User: The target is ribonuclease H from Bacillota: MIEVYTDAAASGDPGPSAAGVIIKQGATLIEHSFYLNERNNHEAEFLAVIKALEVCREDFPDEIISIRSDAKIVIDTIEKGYTKNEKFSPLLTTIQDLEENFPYVFYKWVPEKQNKNADRVARAALLKHTKLR

The starting nanobody, numbered sequentially along its chain, is: QVQLQESGGGLVQPGGSLRLSCAASGFDFSRYIMSWVRQAPGEGREWVSDITRDGKRTFYADSVKGRFTIARDNVKNTLYLLMDSLKSDDTAVYYCARVRGGGGGSVHRIDHWGQGTQVTVSS

Predicted starting complex, target first:
């Protein structure tokens, strides 16, 4: 089982956004970051999950994946498996399609204090992008 | 046409056991995560258990963990639920279900349902 922590950071809502993805494999932590362009805050959290699944598709296609996020609305929407929100619906469909690459995918909510590494990576990616403009 | 047909339900005393079966046809059974879901009278549908496509990994709701066992036979296209130590709270219609995608633990992930089989636990 691969444990993956996701978080998004933003400058405004909407605003420039970035994702942090932390893959925990035993004692090893692997860090990925992504600039997401201008996003609403919840949209950015869904995209952070999408980026995590895309990384895992490349590196862990035969593993059980456990996605952890401190964004409760995102975890609840994904676990529910449907939404009437027009902004979330295509993101949810993308997540469901990506899940087919794995034997099984879990989603767990975690408190912010248990998601510090993903937060740090997301904030660093956002800062790096804004300094280069 | 996707078909899921449950059998093996019935009346059982508390502490008793039942084995449910689900015959699957009209699709490639081995390509899907399969699930058991139940619905008690006057309640919503409750997820019970999932099993991976190859049958090697199983997942259970906390309410049934340690008492129920999900299994599949991909040669016979059959899903099973062995229910032990049954309680009155287990009284429900039990549905065999096909899961869309790779996520689980949710009735909203299910794209096809059987007609259900009644399980009644009473003294």
């Amino acid at each position: 089982m691969i444990e993956v922590y996701t978080d998004a950071a933003a400058s405004g809502d909407p605003g420039p956004s970035a994702a942090g993805v932390i893959i925990k494999q035993g004692a090893t932590l692997i860090e990925h970051s992504f600039y997401l362009n201008e996003r609403n805050n919840h949209e950015a959290e869904f995209l952070a999950v999408i980026k995590a699944l895309e990384v895992c598709r490349e590196d862990f296609p035969d593993e059980i994946i456990s996605i952890r996020s401190d964004a409760k609305i995102v975890i609840d929407t994904i676990e529910k498996g449907y939404t009437k929100n027009e902004k979330f619906s295509p993101l949810l469909t993308t997540i469901q399609d990506l899940e087919e690459n794995f034997p099984y995918v879990f989603y767990k909510w975690v408190p912010e204090k248990q998601n510090k590494n993903a937060d740090r990576v997301a904030r660093a990616a956002l800062l790096k992008h804004t300094k280069l403009r | 046409q996707v078909q899921l047909q449950e059998s093996g339900g019935g009346l059982v005393q508390p502490g008793g056991s039942l084995r449910l079966s689900c015959a699957a046809s009209g699709f490639d059974f081995s390509r899907y995560i399969m699930s058991w879901v139940r619905q008690a009278p006057g309640e919503g549908r409750e997820w019970v258990s999932d099993i991976t496509r190859d049958g090697k990994r199983t997942f259970y709701a906390d309410s049934v963990k340690g008492r129920f066992t999900i299994a599949r036979d991909n040669v016979k296209n059959t899903l099973y639920l062995l229910m032990d130590s049954l309680k009155s709270d287990d009284t429900a219609v039990y549905y065999c279900a096909r899961v869309r995608g790779g996520g689980g633990g949710s009735v909203h992930r299910i794209d096809h349902w059987g007609q259900g089989t009644q399980v009644t636990v009473s003294s």

Every structure and effect on binding here is a computed best guess, not a measurement.

In terms of binding, is G102H an improvement or a regression over the start?

Advisor: A predicted regression, so the start remains the reference, the design to beat. The binder's G102, in CDR3, makes a backbone-to-backbone hydrogen bond with target V105. With histidine there is no reliable pose, perhaps because the ring is too bulky where the chains come so close.

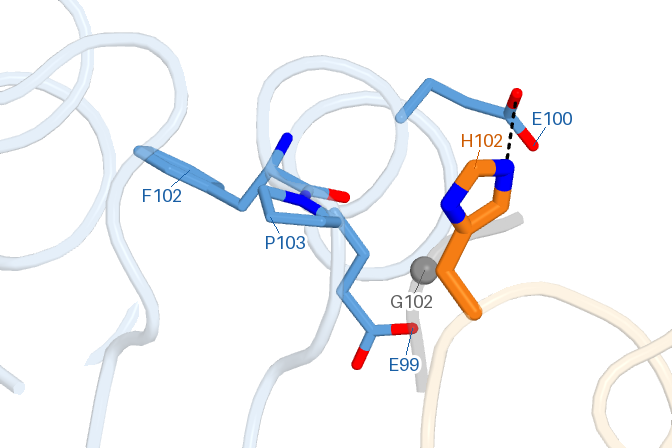
G102H is shown with the old residue in gray, the new one in orange, and target E99, E100, F102 and P103 in blue. Throughout, dashed lines are the polar contacts of just the one model drawn; the discussion ignores those that don't recur across predictions.

User: Is binding to the target enhanced by R109N?

Advisor: No, it is predicted to be diminished. R109 in CDR3 forms a salt bridge with target E99 and a hydrogen bond to the backbone of target I78. Asparagine is shorter and neutral, so it probably cannot do both jobs, though this candidate's placement is uncertain.

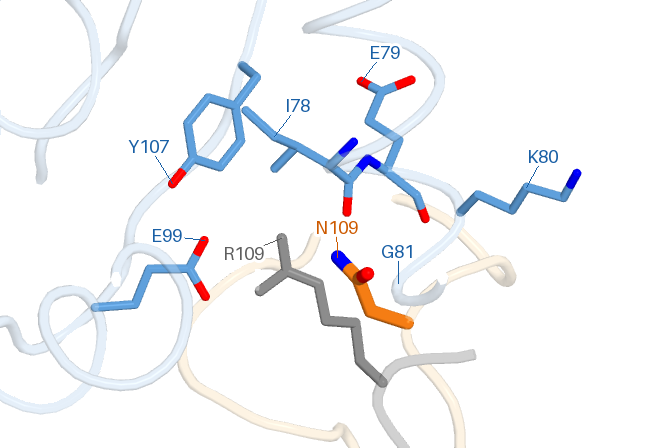
R109N is shown with target I78, E79 and E99.

User: H108D: keep or toss, binding-wise?

Advisor: Toss; predicted binding worsens. H108 in CDR3 rests against target K80. Aspartate might seem a natural partner for lysine, but the ring's packing surface may matter more than charge. The candidate gives no dependable pose to confirm that.

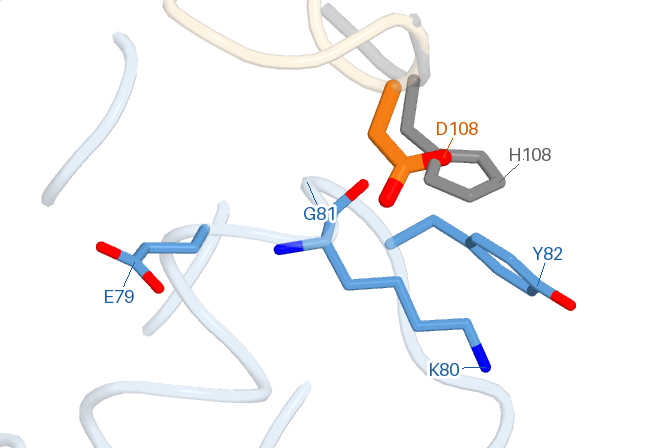
H108D is laid onto the reference's pose beside target E79, K80, G81 and Y82.

User: Is D50E an improvement or a regression over the reference?

Advisor: A regression, by prediction. D50 in CDR2 lies against target Y104 and hydrogen-bonds to it. Glutamate keeps the charge and adds just one methylene, yet the complex becomes uncertain, suggesting that reach matters here.

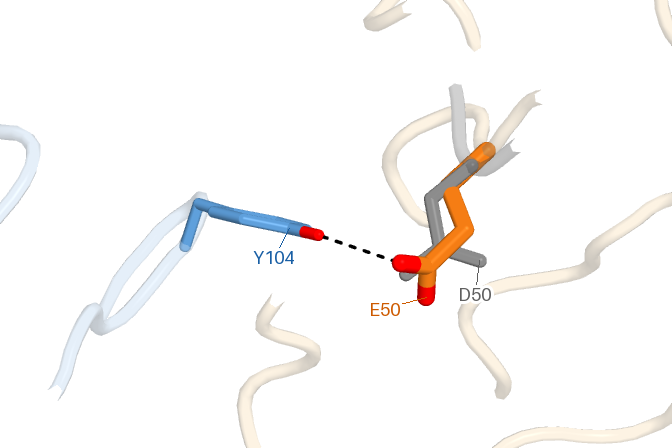
D50E is shown beside target Y104.

User: Does G105P enhance binding?

Advisor: No, modelled binding is diminished. The backbone of G105 in CDR3 hydrogen-bonds to target Y104, and the proline candidate cannot be placed with confidence. Proline removes the backbone NH and restricts the loop's shape, either of which could disrupt that bond.

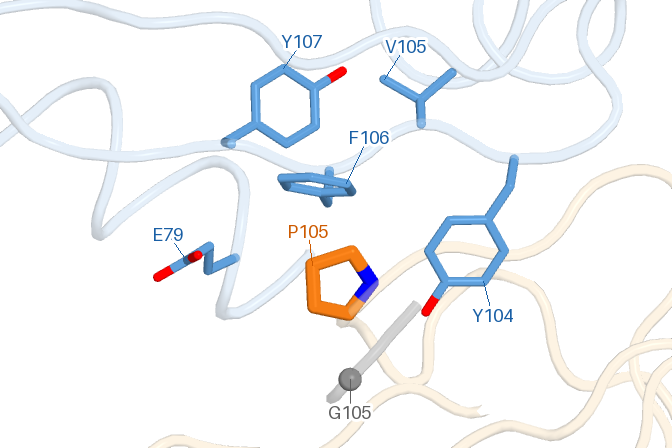
G105P is shown with target E79 and Y104 through Y107.

User: Keep or toss G102W?

Advisor: Toss; binding is expected to worsen. Where the binder's glycine pairs with the backbone of target V105, tryptophan leaves no trustworthy arrangement. As with histidine, a large ring probably does not fit.

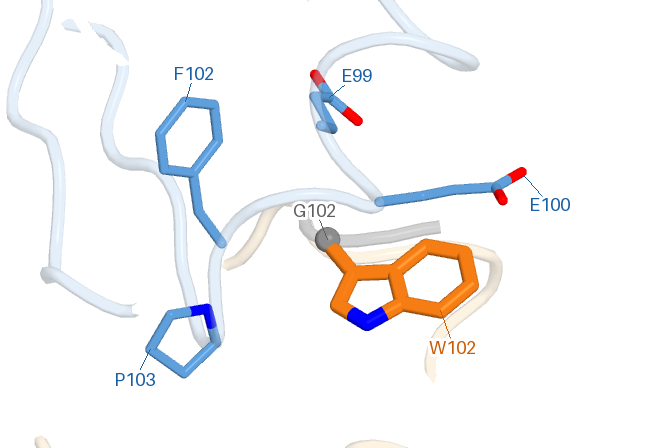
G102W is shown with target E99, E100, F102 and P103.

User: Is R57F an improvement or a regression?

Advisor: A predicted improvement, and this candidate becomes the reference. R57 in CDR2 touches target I64, while phenylalanine touches both I64 and P103. These nonpolar target residues plausibly suit an aromatic ring better than a charged side chain. Elsewhere, binder S106 loses its hydrogen bond to the backbone of target E79, and binder R109 settles against that residue.

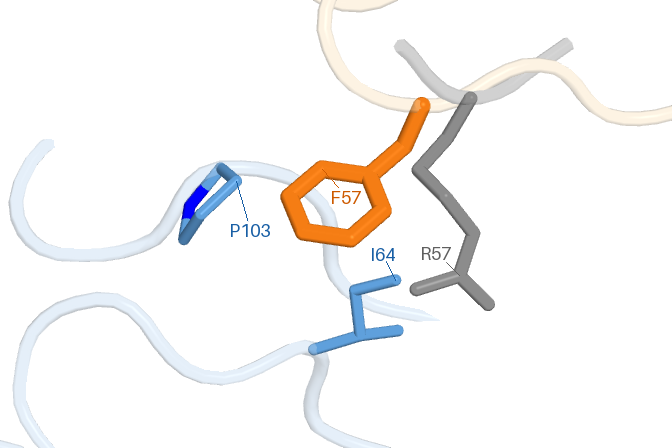
R57F is shown beside target I64 and P103.

User: Is binding enhanced by D50W?

Advisor: No, it is diminished in the prediction. Tryptophan only grazes target Y104, giving up the aspartate's hydrogen bond and packing. Binder T52 also loses contact with Y104, as does binder R109 with target E79. A new hydrogen bond from the backbone of binder G104 to target Y104 apparently does not compensate.

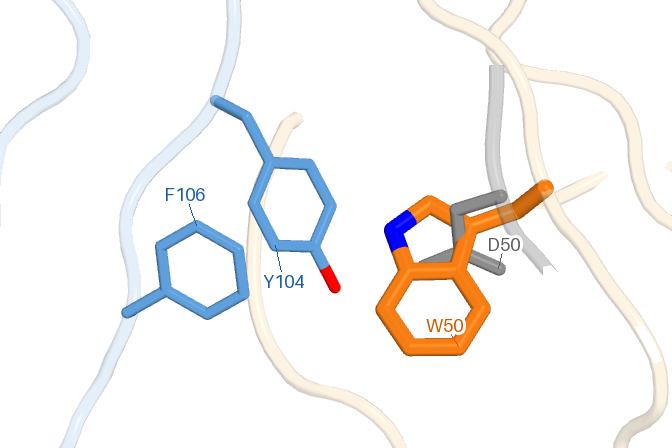
D50W is shown with target Y104 and F106.

User: R109N, now alongside F57: keep or toss?

Advisor: Toss; predicted binding worsens here too. In this reference, R109 lies against target E79 and forms a salt bridge with target E99. Asparagine merely brushes target I78 through G81, which supports the idea that the position needs length and positive charge.

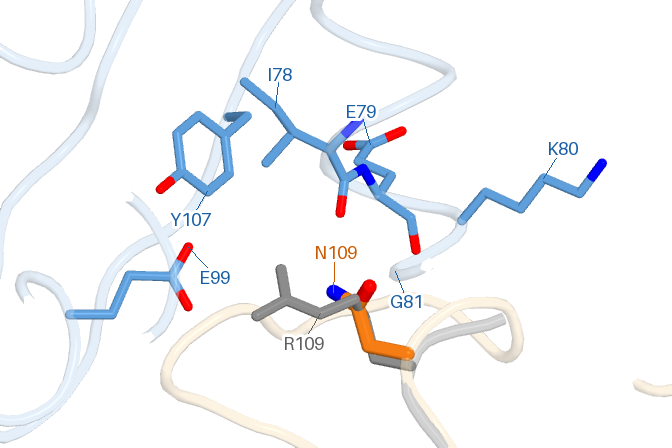
R109N is shown with target I78 through G81, E99 and Y107.

User: For binding, is F59W an improvement or a regression?

Advisor: A large predicted regression. F59 in CDR2 nestles against target I64, Y104 and F106, whereas tryptophan yields no credible pose. This hydrophobic patch seems to fit a single ring with little room to spare.

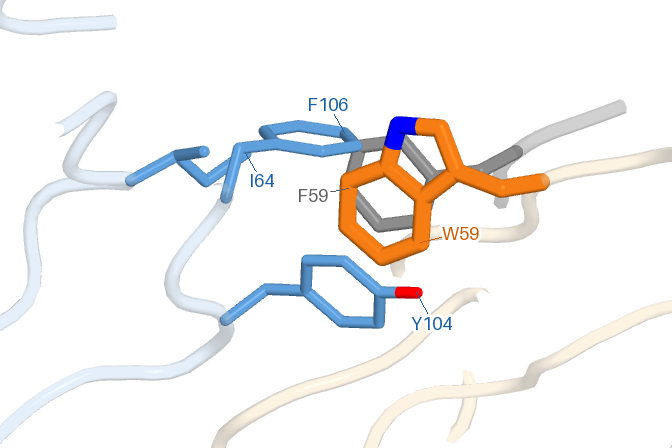
F59W is shown with target I64, Y104 and F106.

User: Does F57W enhance binding?

Advisor: No, computed binding is essentially unaltered, and F57 stays. Tryptophan keeps the contact with target I64 but not P103. Binder S106 regains its hydrogen bond to the backbone of target E79, while binder R109 stops packing there. Either ring appears to serve at position 57.

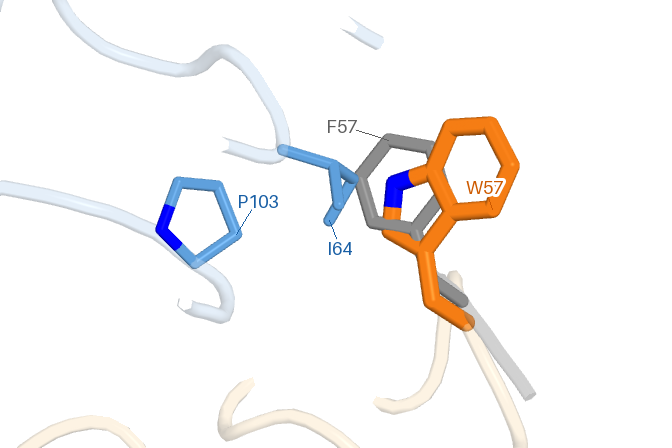
F57W is shown beside target I64 and P103.

User: G103A: keep or toss?

Advisor: Keep; predicted binding improves, making this the reference. G103 in CDR3 only skims target E99 and V105, while alanine's methyl group packs against V105. The backbone of binder G102 switches a hydrogen bond from target E99 to E100, and binder R109 trades packing against target E79 for a hydrogen bond to its backbone. The added contact may help, as may a less flexible loop.

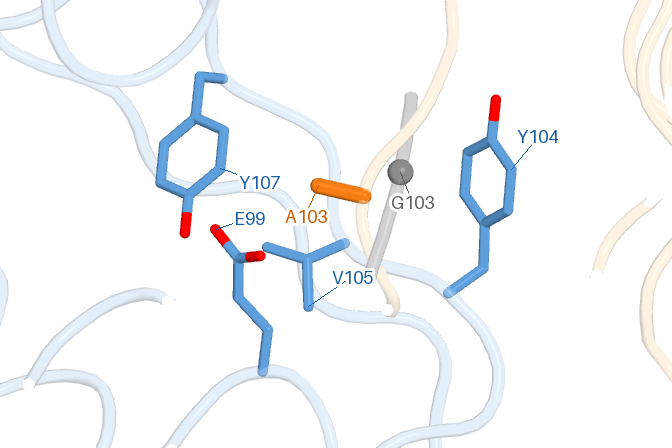
G103A is shown with target E99, Y104, V105 and Y107.

User: Is D50Y an improvement or a regression?

Advisor: A large regression in predicted binding. Tyrosine replaces the aspartate that hydrogen-bonds to target Y104, and no convincing complex emerges. Glutamate, tryptophan and tyrosine are all larger than aspartate and all fare worse, which points to a need for a short polar side chain.

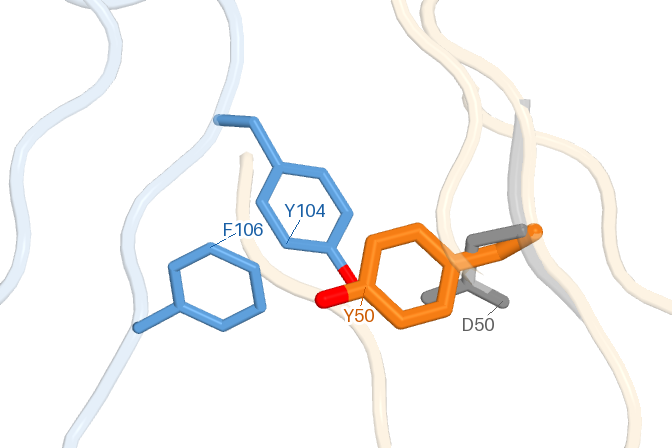
D50Y is laid onto the reference's pose beside target Y104 and F106.

User: Is binding enhanced by G104V?

Advisor: No, it is predicted to be greatly diminished. G104 in CDR3 makes only glancing contact with target Y104 and V105. Valine leans on target E79 and hydrogen-bonds through its backbone to target Y104. Binder R53 gains a hydrogen bond to the backbone of target F102, and binder G102 shifts its bond from target E100 back to E99. These contacts do not explain so large a drop; the loop may need a backbone shape that favors glycine.

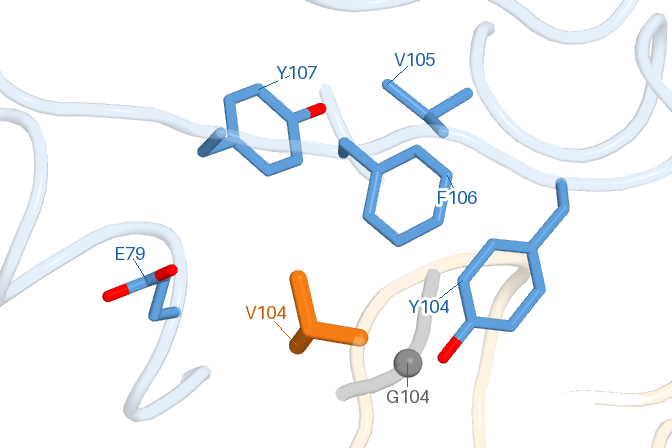
G104V is shown with target E79 and Y104 through Y107.

User: Binding-wise, keep or toss G102A?

Advisor: Keep; modelled binding improves, and the mutation joins R57F and G103A in the reference. Alanine preserves the backbone hydrogen bonds to target E100 and V105 and adds packing against target E99 and E100. Binder S106 also meets target E79, although binder T52 loses its packing with target P103, and binder A103 with target V105. A methyl group seems to fill a space too small for histidine or tryptophan, though those come from an earlier reference.

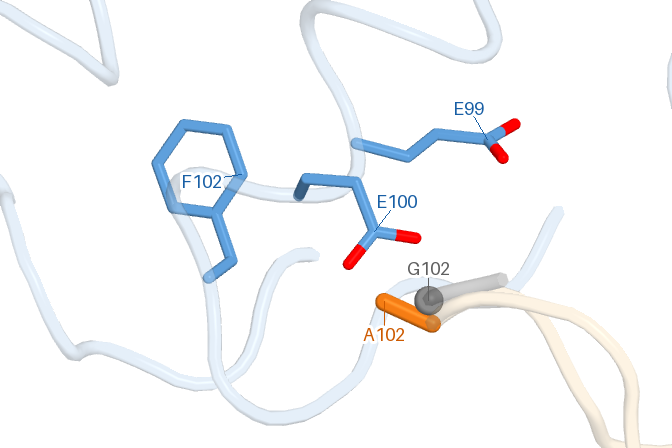
G102A is shown with target E99, E100 and F102.

User: Is R53H an improvement or a regression?

Advisor: A predicted regression. In this reference, R53 in CDR2 forms a salt bridge with target E100. Histidine, shorter and mostly neutral, makes no lasting contact with the target. Binder A102 also loses its hydrogen bond and packing with E100, so the arginine may help hold that glutamate in place.

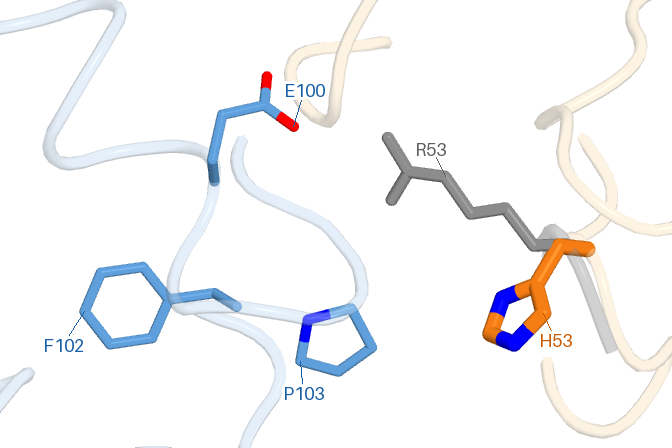
R53H is shown with target E100, F102 and P103.

User: Does A103M enhance binding?

Advisor: No, expected binding is essentially unaltered, so A103 stays. The alanine now sits at the edge of contact with target E99, V105 and Y107. Methionine reaches target E79, E99 and Y107, but binder S106 loses its packing with target E79, and binder R109 with target G81. The gains and losses may cancel.

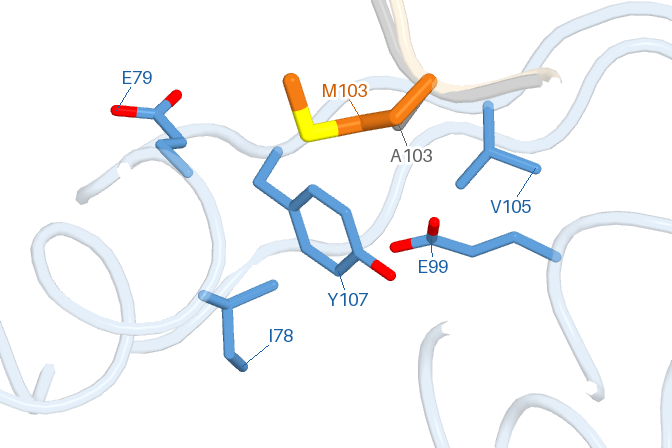
A103M is shown with target E79, E99, V105 and Y107.

User: T52I: keep or toss?

Advisor: Either; predicted binding is about the same, and the reference retains T52. Both side chains at this CDR2 position rest against target Y104, though with isoleucine binder S106 loses contact with target E79. Their shared branched shape may matter more than threonine's hydroxyl.

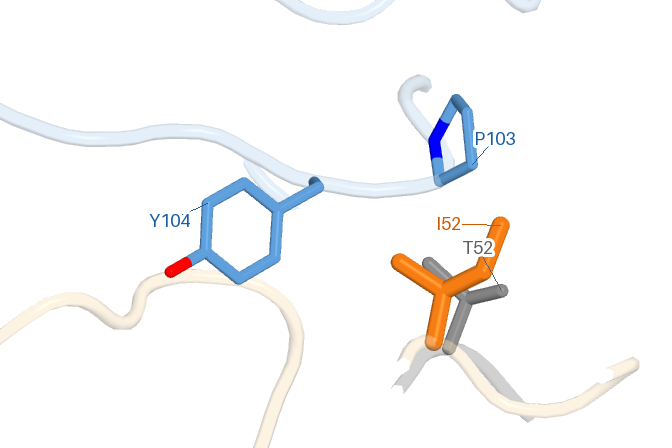
T52I is shown beside target P103 and Y104.

User: Which design comes out best overall?

Advisor: The one carrying R57F, G102A and G103A. It is predicted to bind far better than the start, with a confidently modelled interface. Its sequence is: QVQLQESGGGLVQPGGSLRLSCAASGFDFSRYIMSWVRQAPGEGREWVSDITRDGKFTFYADSVKGRFTIARDNVKNTLYLLMDSLKSDDTAVYYCARVRGAAGGSVHRIDHWGQGTQVTVSS

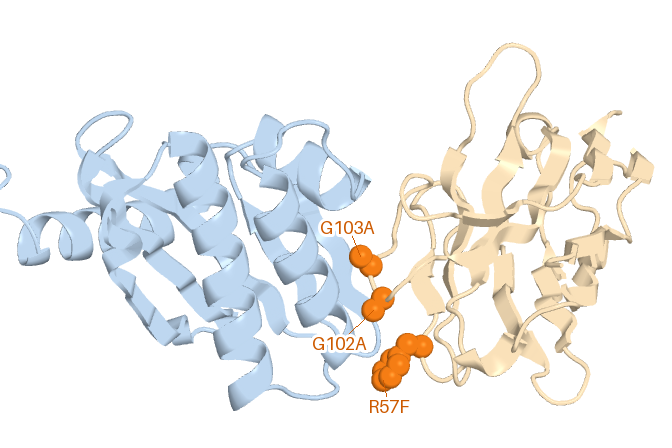
The whole final complex shows the target in pale blue and the binder in pale orange, with the side chains from R57F, G102A and G103A as orange spheres.

User: What does this target want from a binder?

Advisor: The predictions favor a close fit around target Y104, provided by binder I33 in CDR1 and D50, T52 and F59 in CDR2. Position 50 does best as a short, hydrogen-bonding aspartate and 59 as phenylalanine, while 52 accepts threonine or isoleucine. Next to target I64, binder position 57 favors an aromatic ring.

In CDR3, they favor small residues that let the backbone approach the target's strand: binder A102 and G104 hydrogen-bond with the backbone of target V105, and binder G105 with target Y104. Alanine suits binder positions 102 and 103, with methionine tolerated at 103, and glycine suits 104 and 105.

Along the target's helices, they favor long, positive side chains, with binder R53 pairing with target E100 and binder R109 with target E99. R109 also bonds to the backbone of target I78 and E79, while the ring of binder H108 covers target E79 and K80.

In the binder, the predictions argue against enlarging 50 or 59, large rings at 102, valine at 104, proline at 105, aspartate at 108, and shorter, neutral replacements for R53 or R109.